# Designing a nanobody against an archaeal reverse transcriptase-like protein

Our target is a reverse transcriptase-like protein from Archaea, possibly a single domain of it.

Target sequence: MKIWVDGAGALLEGQKAKSCVVFEDGDVKVTRYDRGTNNEMEYTALLQALSDPRGDSATIYTDSQLLVGQLTKGWKVRAGNLRPLNERAKALLDERKATLIWIPREENRAGKVLEKDK

Starting nanobody, numbered sequentially along the chain: QVKLEESGGGSVQAGGSLRLSCAASGHIDSISDMGWFRQVPGKEREGVARILLIGGLTWYADSVRDRFTISQDNAKNTVYLQMNSLKLEDTAIYYCTLGRPGFYSSDPPPAVWGQGTQVTVSS

Structure prediction before any mutation:
Amino acid sequence: MKIWVDGAGALLEGQKAKSCVVFEDGDVKVTRYDRGTNNEMEYTALLQALSDPRGDSATIYTDSQLLVGQLTKGWKVRAGNLRPLNERAKALLDERKATLIWIPREENRAGKVLEKDK
Amino acid sequence: QVKLEESGGGSVQAGGSLRLSCAASGHIDSISDMGWFRQVPGKEREGVARILLIGGLTWYADSVRDRFTISQDNAKNTVYLQMNSLKLEDTAIYYCTLGRPGFYSSDPPPAVWGQGTQVTVSS
């Protein structure tokens, strides 16, 4: 299964932080929170994809260099709020035997959903 | 199967405070949201607050934002709803809820519901 993930932090007061997961079968999932950084939402979207039954052996696409760097290239996780998300994502990637792949933002179907979402 | 047990409901005068608790039994995936819905008799259930167990990100309905606070005790699989500055319109049955792993806010209602606890606000 191919899955696209994207996150958007709450940049302005009154805006919601969002996670988005787009499945190859056409299913689209968006979740909103009152607060969250871009990186927290990128991790949240990935964790949601990995926790879905369709995440088993999935190829998961992200436009987040931080996600790919911290999960596949040994980049350090210095932010305390990201550490538990990173640890769980590493465990799930291994458990589900999923593959995380970087793609340009213009190719990320989940990013297009968030651009149209209010 | 996961079961949810609410406690802390009751009667209070307007302007007062109550604290609801919800303990979950069974296995819970940390990528699940726990939260609260409420129902006034004759009306549809509405979301009140939720917390993503991993990382503690929260959401509140506009009607309760800044008056209600959701929090968690990860070690006890328990979430709390601190309700301050209570208003007459907060009178409802409050239900603890658990989303499935991968559950999203755009999906159908949460998969697991508690029995509900009555909150009554009087003048």

Every structure and binding outcome we discuss is a computed prediction, not a measurement.

## 1. Ile31Val/Phe103Tyr/Tyr104Gly

With Ile31Val/Phe103Tyr/Tyr104Gly in place, predicted binding rises over the starting design. In CDR1, the smaller valine keeps isoleucine's contacts with target helix residues Leu47 and Gln48 and adds Ser51. In CDR3, both original aromatics only graze the target. Now Tyr103 rests against the target's Lys29, while Gly104 stays peripheral. The binder's Ile54 also reaches the target's Leu47.

We can't single out one mutation for credit, and all three go forward in our reference, the best design so far.

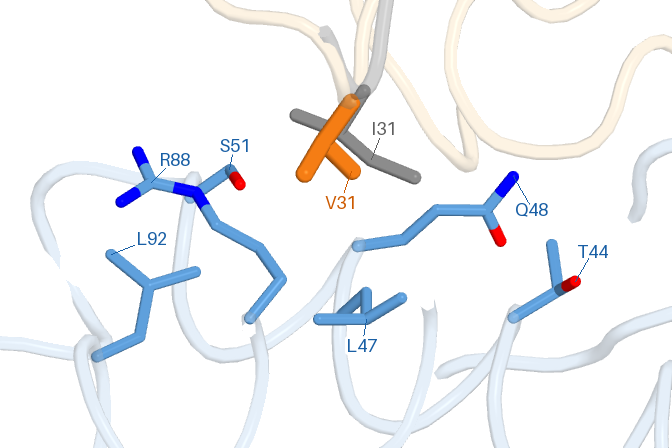
Ile31Val near target Leu47, Gln48 and Ser51, with the old side chain gray, the new one orange and target residues blue. Throughout, dashed lines are the polar contacts of just the one model drawn; the text follows the consensus of the predictions, so the two can differ.

## 2. Asp29Ile

Judged against the reference, the Asp29Ile variant's predicted hold on the target is looser. This CDR1 aspartate forms a salt bridge with the target's Arg88, which isoleucine merely brushes. The binder's Ile54 also slips off target Leu47. Losing the charge pair is the likely cost, so we keep aspartate.

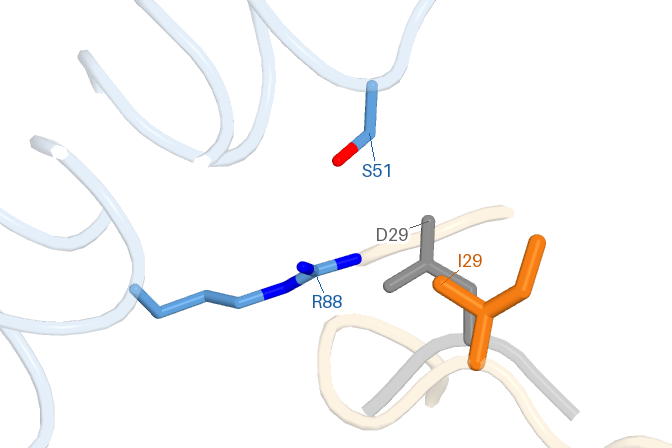
Asp29Ile with target Ser51 and Arg88.

## 3. Thr58Pro

After Thr58Pro, the binder is expected to gain affinity over the reference. This CDR2 position makes a backbone-to-backbone hydrogen bond with the target's Asp34. Proline preserves it and adds contact with neighboring Arg35, while the binder's Leu52 picks up target Thr44. The ring plausibly offers both extra surface and a stiffer backbone. Pro58 joins the reference.

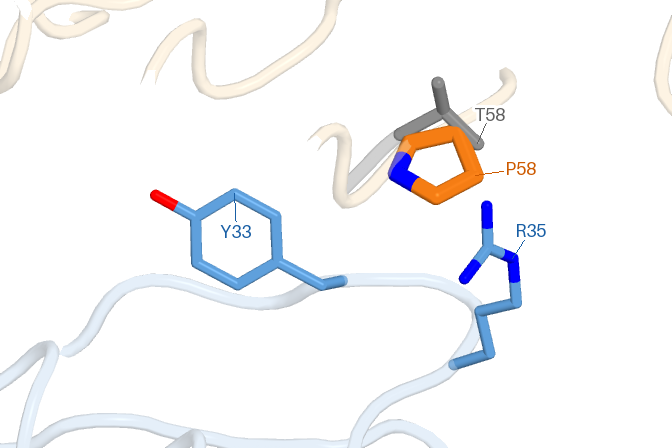
Thr58Pro with target Tyr33 and Arg35.

## 4. Asp29Tyr/Val31Ser/Leu52Ile

With Asp29Tyr/Val31Ser/Leu52Ile, predicted binding weakens sharply. Consider what the original residues do: Asp29 pairs with target Arg88, Val31 lies against Leu47 and Gln48, and Leu52 in CDR2 meets Tyr33 and Thr44.

The variant can't be placed reliably on the target, so we have no new contacts to read. Removing a charge while disturbing nonpolar packing may simply be too much. We keep the reference.

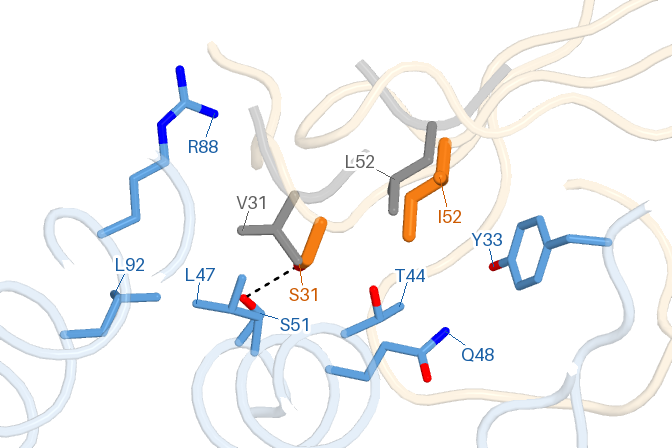
Val31Ser and Leu52Ile with target residues including Tyr33, Thr44, Leu47 and Gln48.

## 5. Ile54Met

With Ile54Met in place, computed binding falls. Ile54, in CDR2, nestles among the target's helical residues Leu47, Leu85 and Arg88. Methionine keeps the latter two but misses Leu47. Its flexible, unbranched chain may suit this patch less well than a compact, branched one. Isoleucine stays.

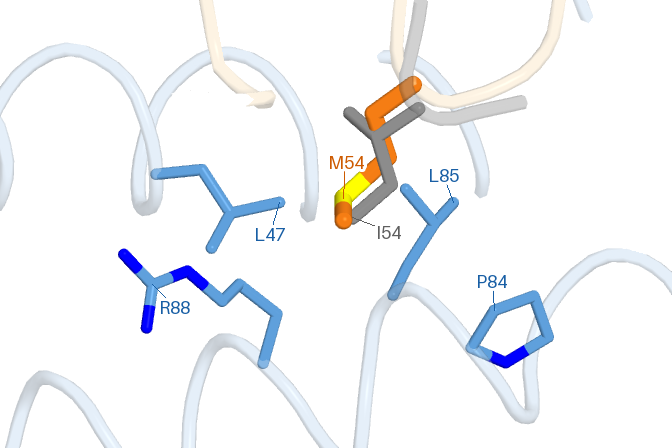
Ile54Met with target Leu47, Pro84, Leu85 and Arg88.

## 6. Tyr103Arg/Gly104Tyr/Asp107Asn

The Tyr103Arg/Gly104Tyr/Asp107Asn variant has a looser modelled hold than the reference. Position 103 trades its packing against target Lys29 for a glancing contact with target Asp52. Tyr104 gains a backbone hydrogen bond to that lysine, and position 107 stays unengaged. Perhaps replacing glycine reshapes CDR3 unfavorably, but we can't separate the three effects. None goes forward.

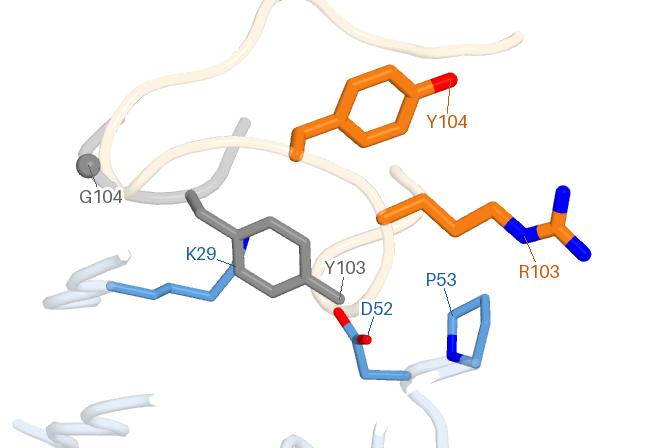
Tyr103Arg and Gly104Tyr with target Lys29, Asp52 and Pro53, the old binder overlaid on the new pose.

## 7. Asp107Lys

After Asp107Lys, predicted affinity is about on par with the reference. Neither residue makes a lasting target contact from this CDR3 position, which may be why reversing the charge matters so little. Notice that the hydrogen bond from the binder's Asp33 to the target's Tyr33 disappears without evident cost. We retain Asp107.

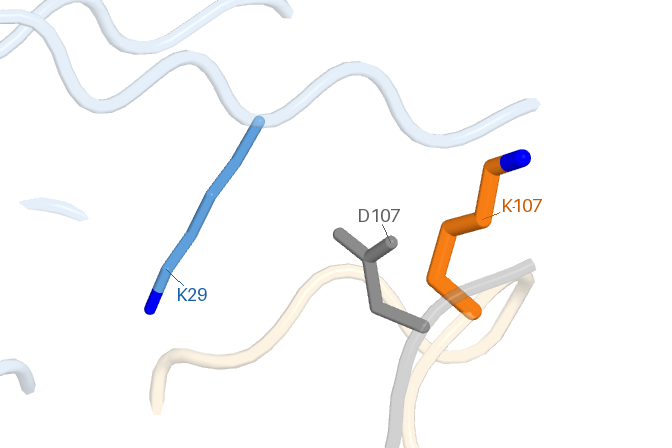
Asp107Lys with target Lys29.

## 8. Ser30Gln

With Ser30Gln, predicted binding holds roughly steady. This CDR1 serine only skims the target's Arg88, and the longer glutamine finds no stable partner, so there seems little to lose or gain. Again the binder's Asp33 drops its hydrogen bond to target Tyr33. The reference stands.

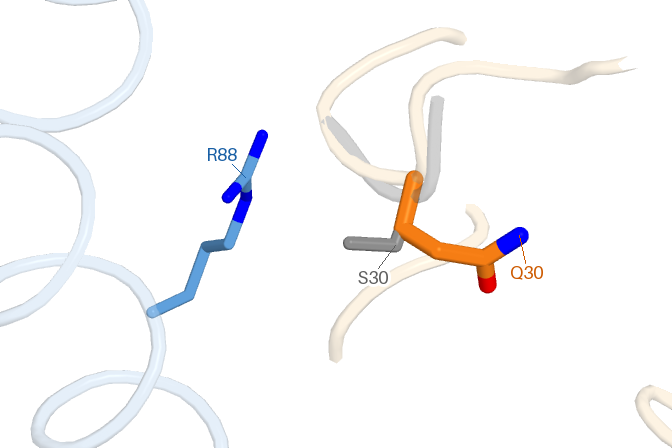
Ser30Gln with target Arg88.

## 9. Pro109Lys

With Pro109Lys in place, predicted binding rises. Yet neither residue at this CDR3 position has a steady target contact, so we have to look elsewhere. The binder's Asp33 now lies against target Tyr33, and Ile54 reaches target Pro84. The binder's Ser105 gains a hydrogen bond to the backbone of target Arg32, while its Arg50 loses one.

Removing proline may let CDR3 settle differently, although that is an inference. Lys109 enters the reference.

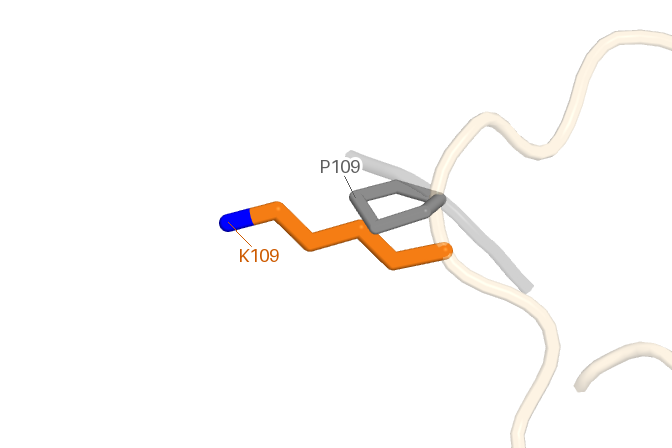
Pro109Lys, with no target residue near enough to draw.

## 10. Trp59Asp

Against this reference, the Trp59Asp variant's computed hold is looser. The CDR2 tryptophan leans on the target's Tyr33. Aspartate still touches that ring and even forms a salt bridge with target Lys16, but it also sits near the like-charged target Asp34.

Although the binder's Arg50 regains its bond, Tyr60 and Ser105 lose backbone hydrogen bonds to target Asp34 and Tyr33, respectively. The new charge pair apparently can't repay the repulsion and lost aromatic surface. We keep tryptophan.

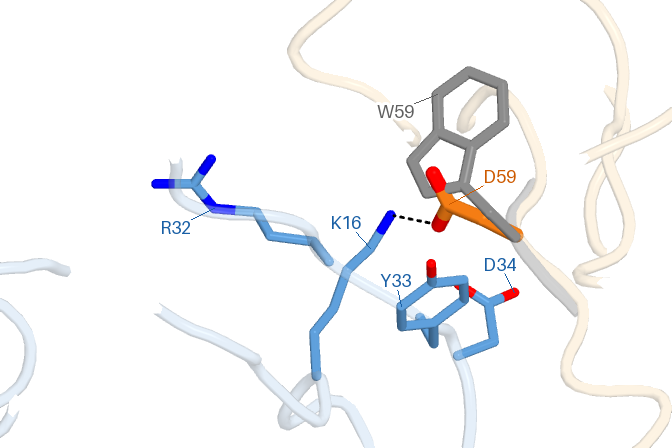
Trp59Asp with target Lys16, Arg32, Tyr33 and Asp34.

## 11. Ser106Thr

After Ser106Thr, we see a predicted loss in affinity. This CDR3 serine lightly touches the target strand from Val30 to Arg32, and threonine does much the same, minus Thr31. The bigger change is next door: the binder's Ser105 loses its hydrogen bonds to target Arg32 and Tyr33, while Arg50 resumes bonding to Arg32. The added methyl may nudge the loop out of position. Serine stays.

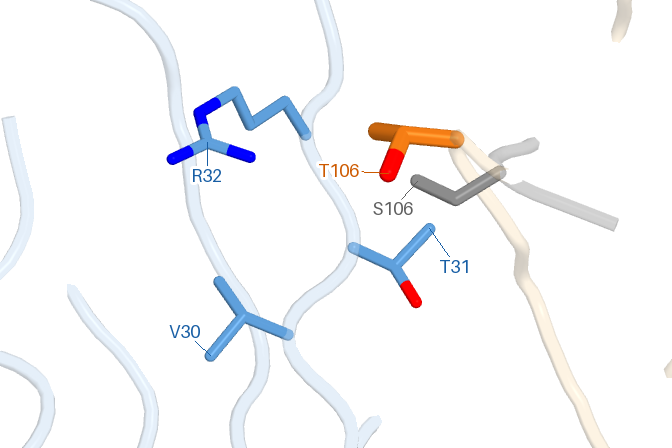
Ser106Thr with target Val30, Thr31 and Arg32.

## 12. Ser30Thr/Gly102Arg/Gly104Arg

With Ser30Thr/Gly102Arg/Gly104Arg, modelled binding weakens. Thr30, like serine, just grazes target Arg88. Both CDR3 glycines lie lightly against the target near Gln48, whereas the arginines end up near its Lys29, with Arg102 making a backbone hydrogen bond there.

The binder's Val31 gains helix contacts, but Ser105 loses its hold on target Arg32 and Tyr33. Bulky replacements for glycine may displace the loop, though neither is tested alone. We keep the reference.

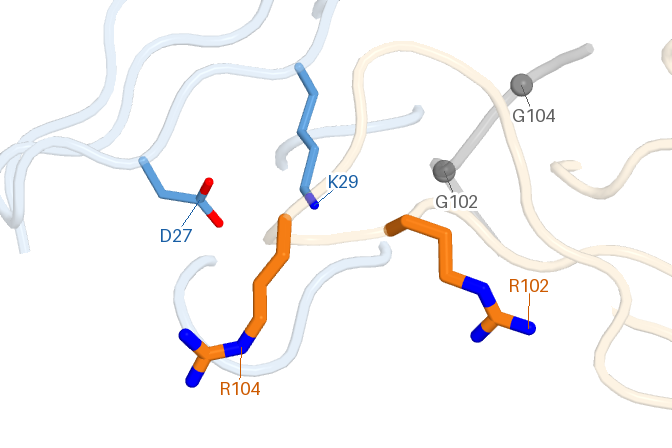
Gly102Arg and Gly104Arg with target Asp27 and Lys29, the old binder overlaid on the new pose.

## 13. Ile54Leu/Tyr103Lys/Ser106Leu

With Ile54Leu/Tyr103Lys/Ser106Leu in place, predicted binding falls steeply. Leu54 keeps target Pro84, Leu85 and Arg88 but loses Leu47. Lys103 and Leu106, like their predecessors, touch the target only lightly.

Elsewhere, hydrogen bonds vanish between binder Tyr60 and target Asp34, and between binder Ser105 and target Arg32. That echoes the disturbance we saw on enlarging Ser106, but the blame can't be assigned to one mutation. All three are dropped.

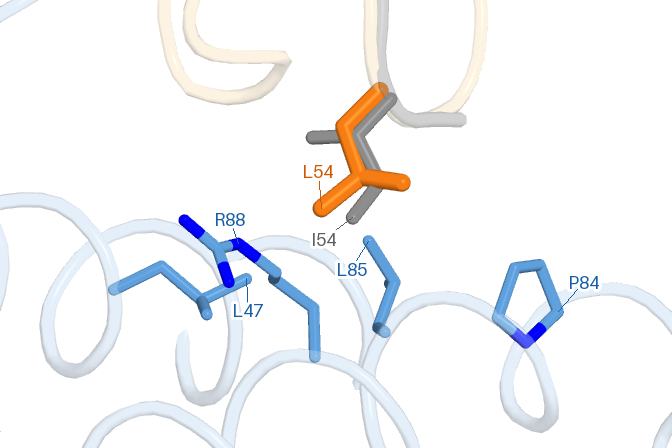
Ile54Leu with target Leu47, Pro84, Leu85 and Arg88.

## 14. Asp33Ser

Compared with the reference, the Asp33Ser variant's predicted hold is far looser. This CDR1 aspartate both hydrogen-bonds to the target's Tyr33 and lies against it, and the shorter serine does neither. The binder's Ser105 also loses its backbone bond to that tyrosine, and Ile54 leaves target Pro84.

Remember that designs 7 and 8 lost aspartate's hydrogen bond harmlessly. So its reach or charge probably supports the interface more broadly. Asp33 stays.

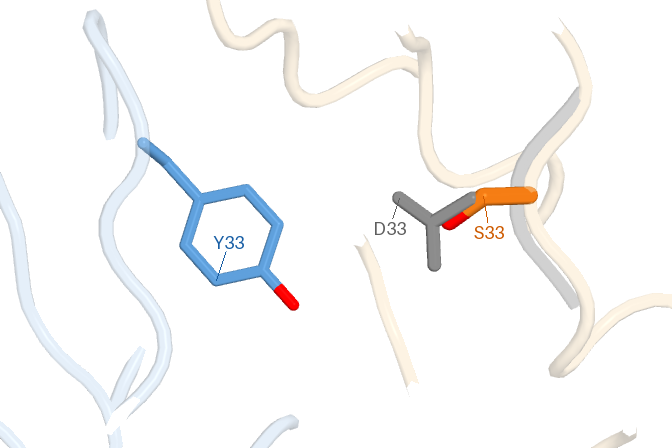
Asp33Ser with target Tyr33.

## 15. Ile54Val

After Ile54Val, expected affinity is roughly level with the reference. Valine keeps target Leu85 and Arg88 but gives up Leu47 and Pro84, while the binder's Val31 gains contact with Arg88.

This refines our reading of methionine: missing Leu47 needn't be costly by itself. Valine and isoleucine both branch at the beta carbon, and that shape may be what counts. We retain isoleucine.

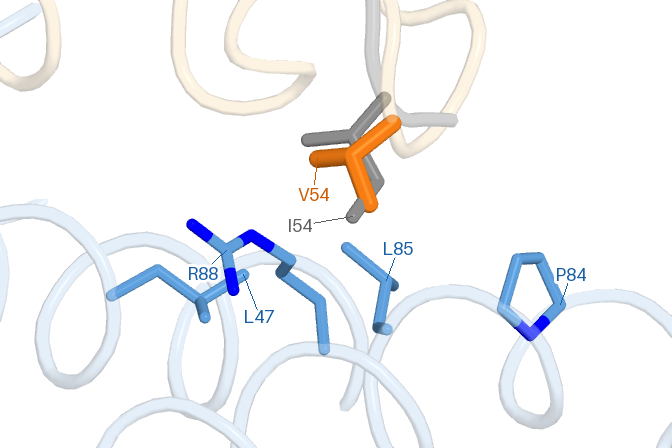
Ile54Val with target Leu47, Pro84, Leu85 and Arg88.

## 16. Tyr103Arg

With Tyr103Arg, computed binding holds about steady. In this reference, tyrosine only brushes target Lys29 and Thr31. Arginine brings a like charge near that lysine without a clear penalty, and the binder's Leu57 gains contact with target Met41. This hints that the other mutations drove the loss in design 6, though the background has since changed. Tyr103 stays.

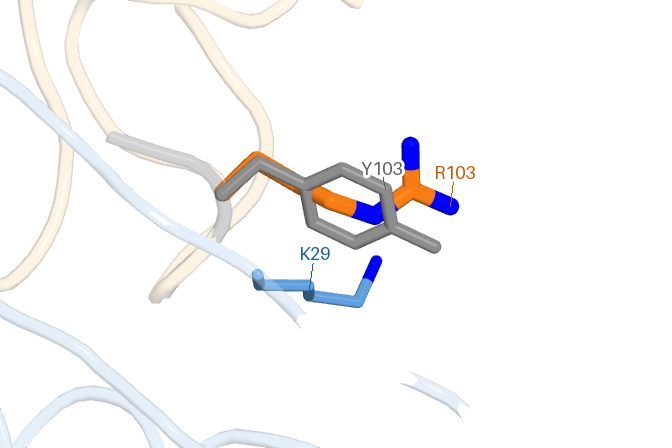
Tyr103Arg with target Lys29.

## What this target wants

The best design overall is design 9, carrying Ile31Val/Thr58Pro/Phe103Tyr/Tyr104Gly/Pro109Lys. It is predicted to bind far better than the start, with a confidently modelled interface.

Final sequence: QVKLEESGGGSVQAGGSLRLSCAASGHIDSVSDMGWFRQVPGKEREGVARILLIGGLPWYADSVRDRFTISQDNAKNTVYLQMNSLKLEDTAIYYCTLGRPGYGSSDPKPAVWGQGTQVTVSS

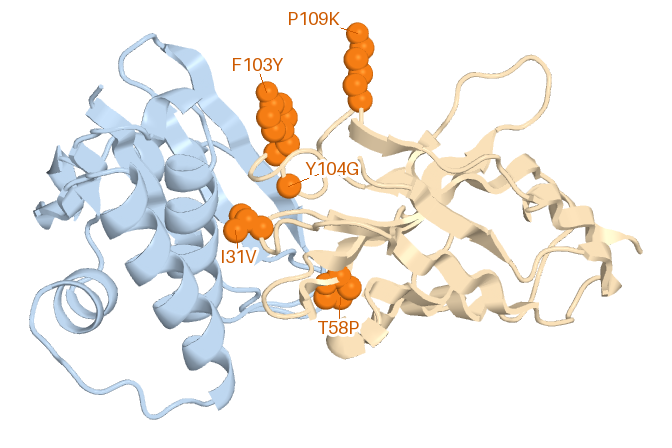
The final complex, with the target pale blue, the binder pale orange and side chains that differ from the start as orange spheres.

The predictions favor surrounding the target's Tyr33, using the binder's Asp33 and Ser105 for hydrogen bonds and Leu52, Leu57 and Trp59 for nonpolar contact. Next door, the binder's Pro58 and Tyr60 make backbone hydrogen bonds with target Asp34, and framework Arg65 supplies a salt bridge.

On the target's helices, they favor an acidic binder residue at 29 opposite Arg88, a small hydrophobe at 31 against Leu47, and isoleucine or valine at 54 against Leu85 and Arg88. In CDR3, they favor lysine over proline at 109, serine at 106 and, less certainly, glycines at 102 and 104. Binder positions 30, 103 and 107 each tolerate a substitution without benefit.

Finally, the predictions argue against removing either CDR1 aspartate, putting methionine at 54, placing an acid at 59 beside the target's Asp34, or adding bulk around the binder's Ser105.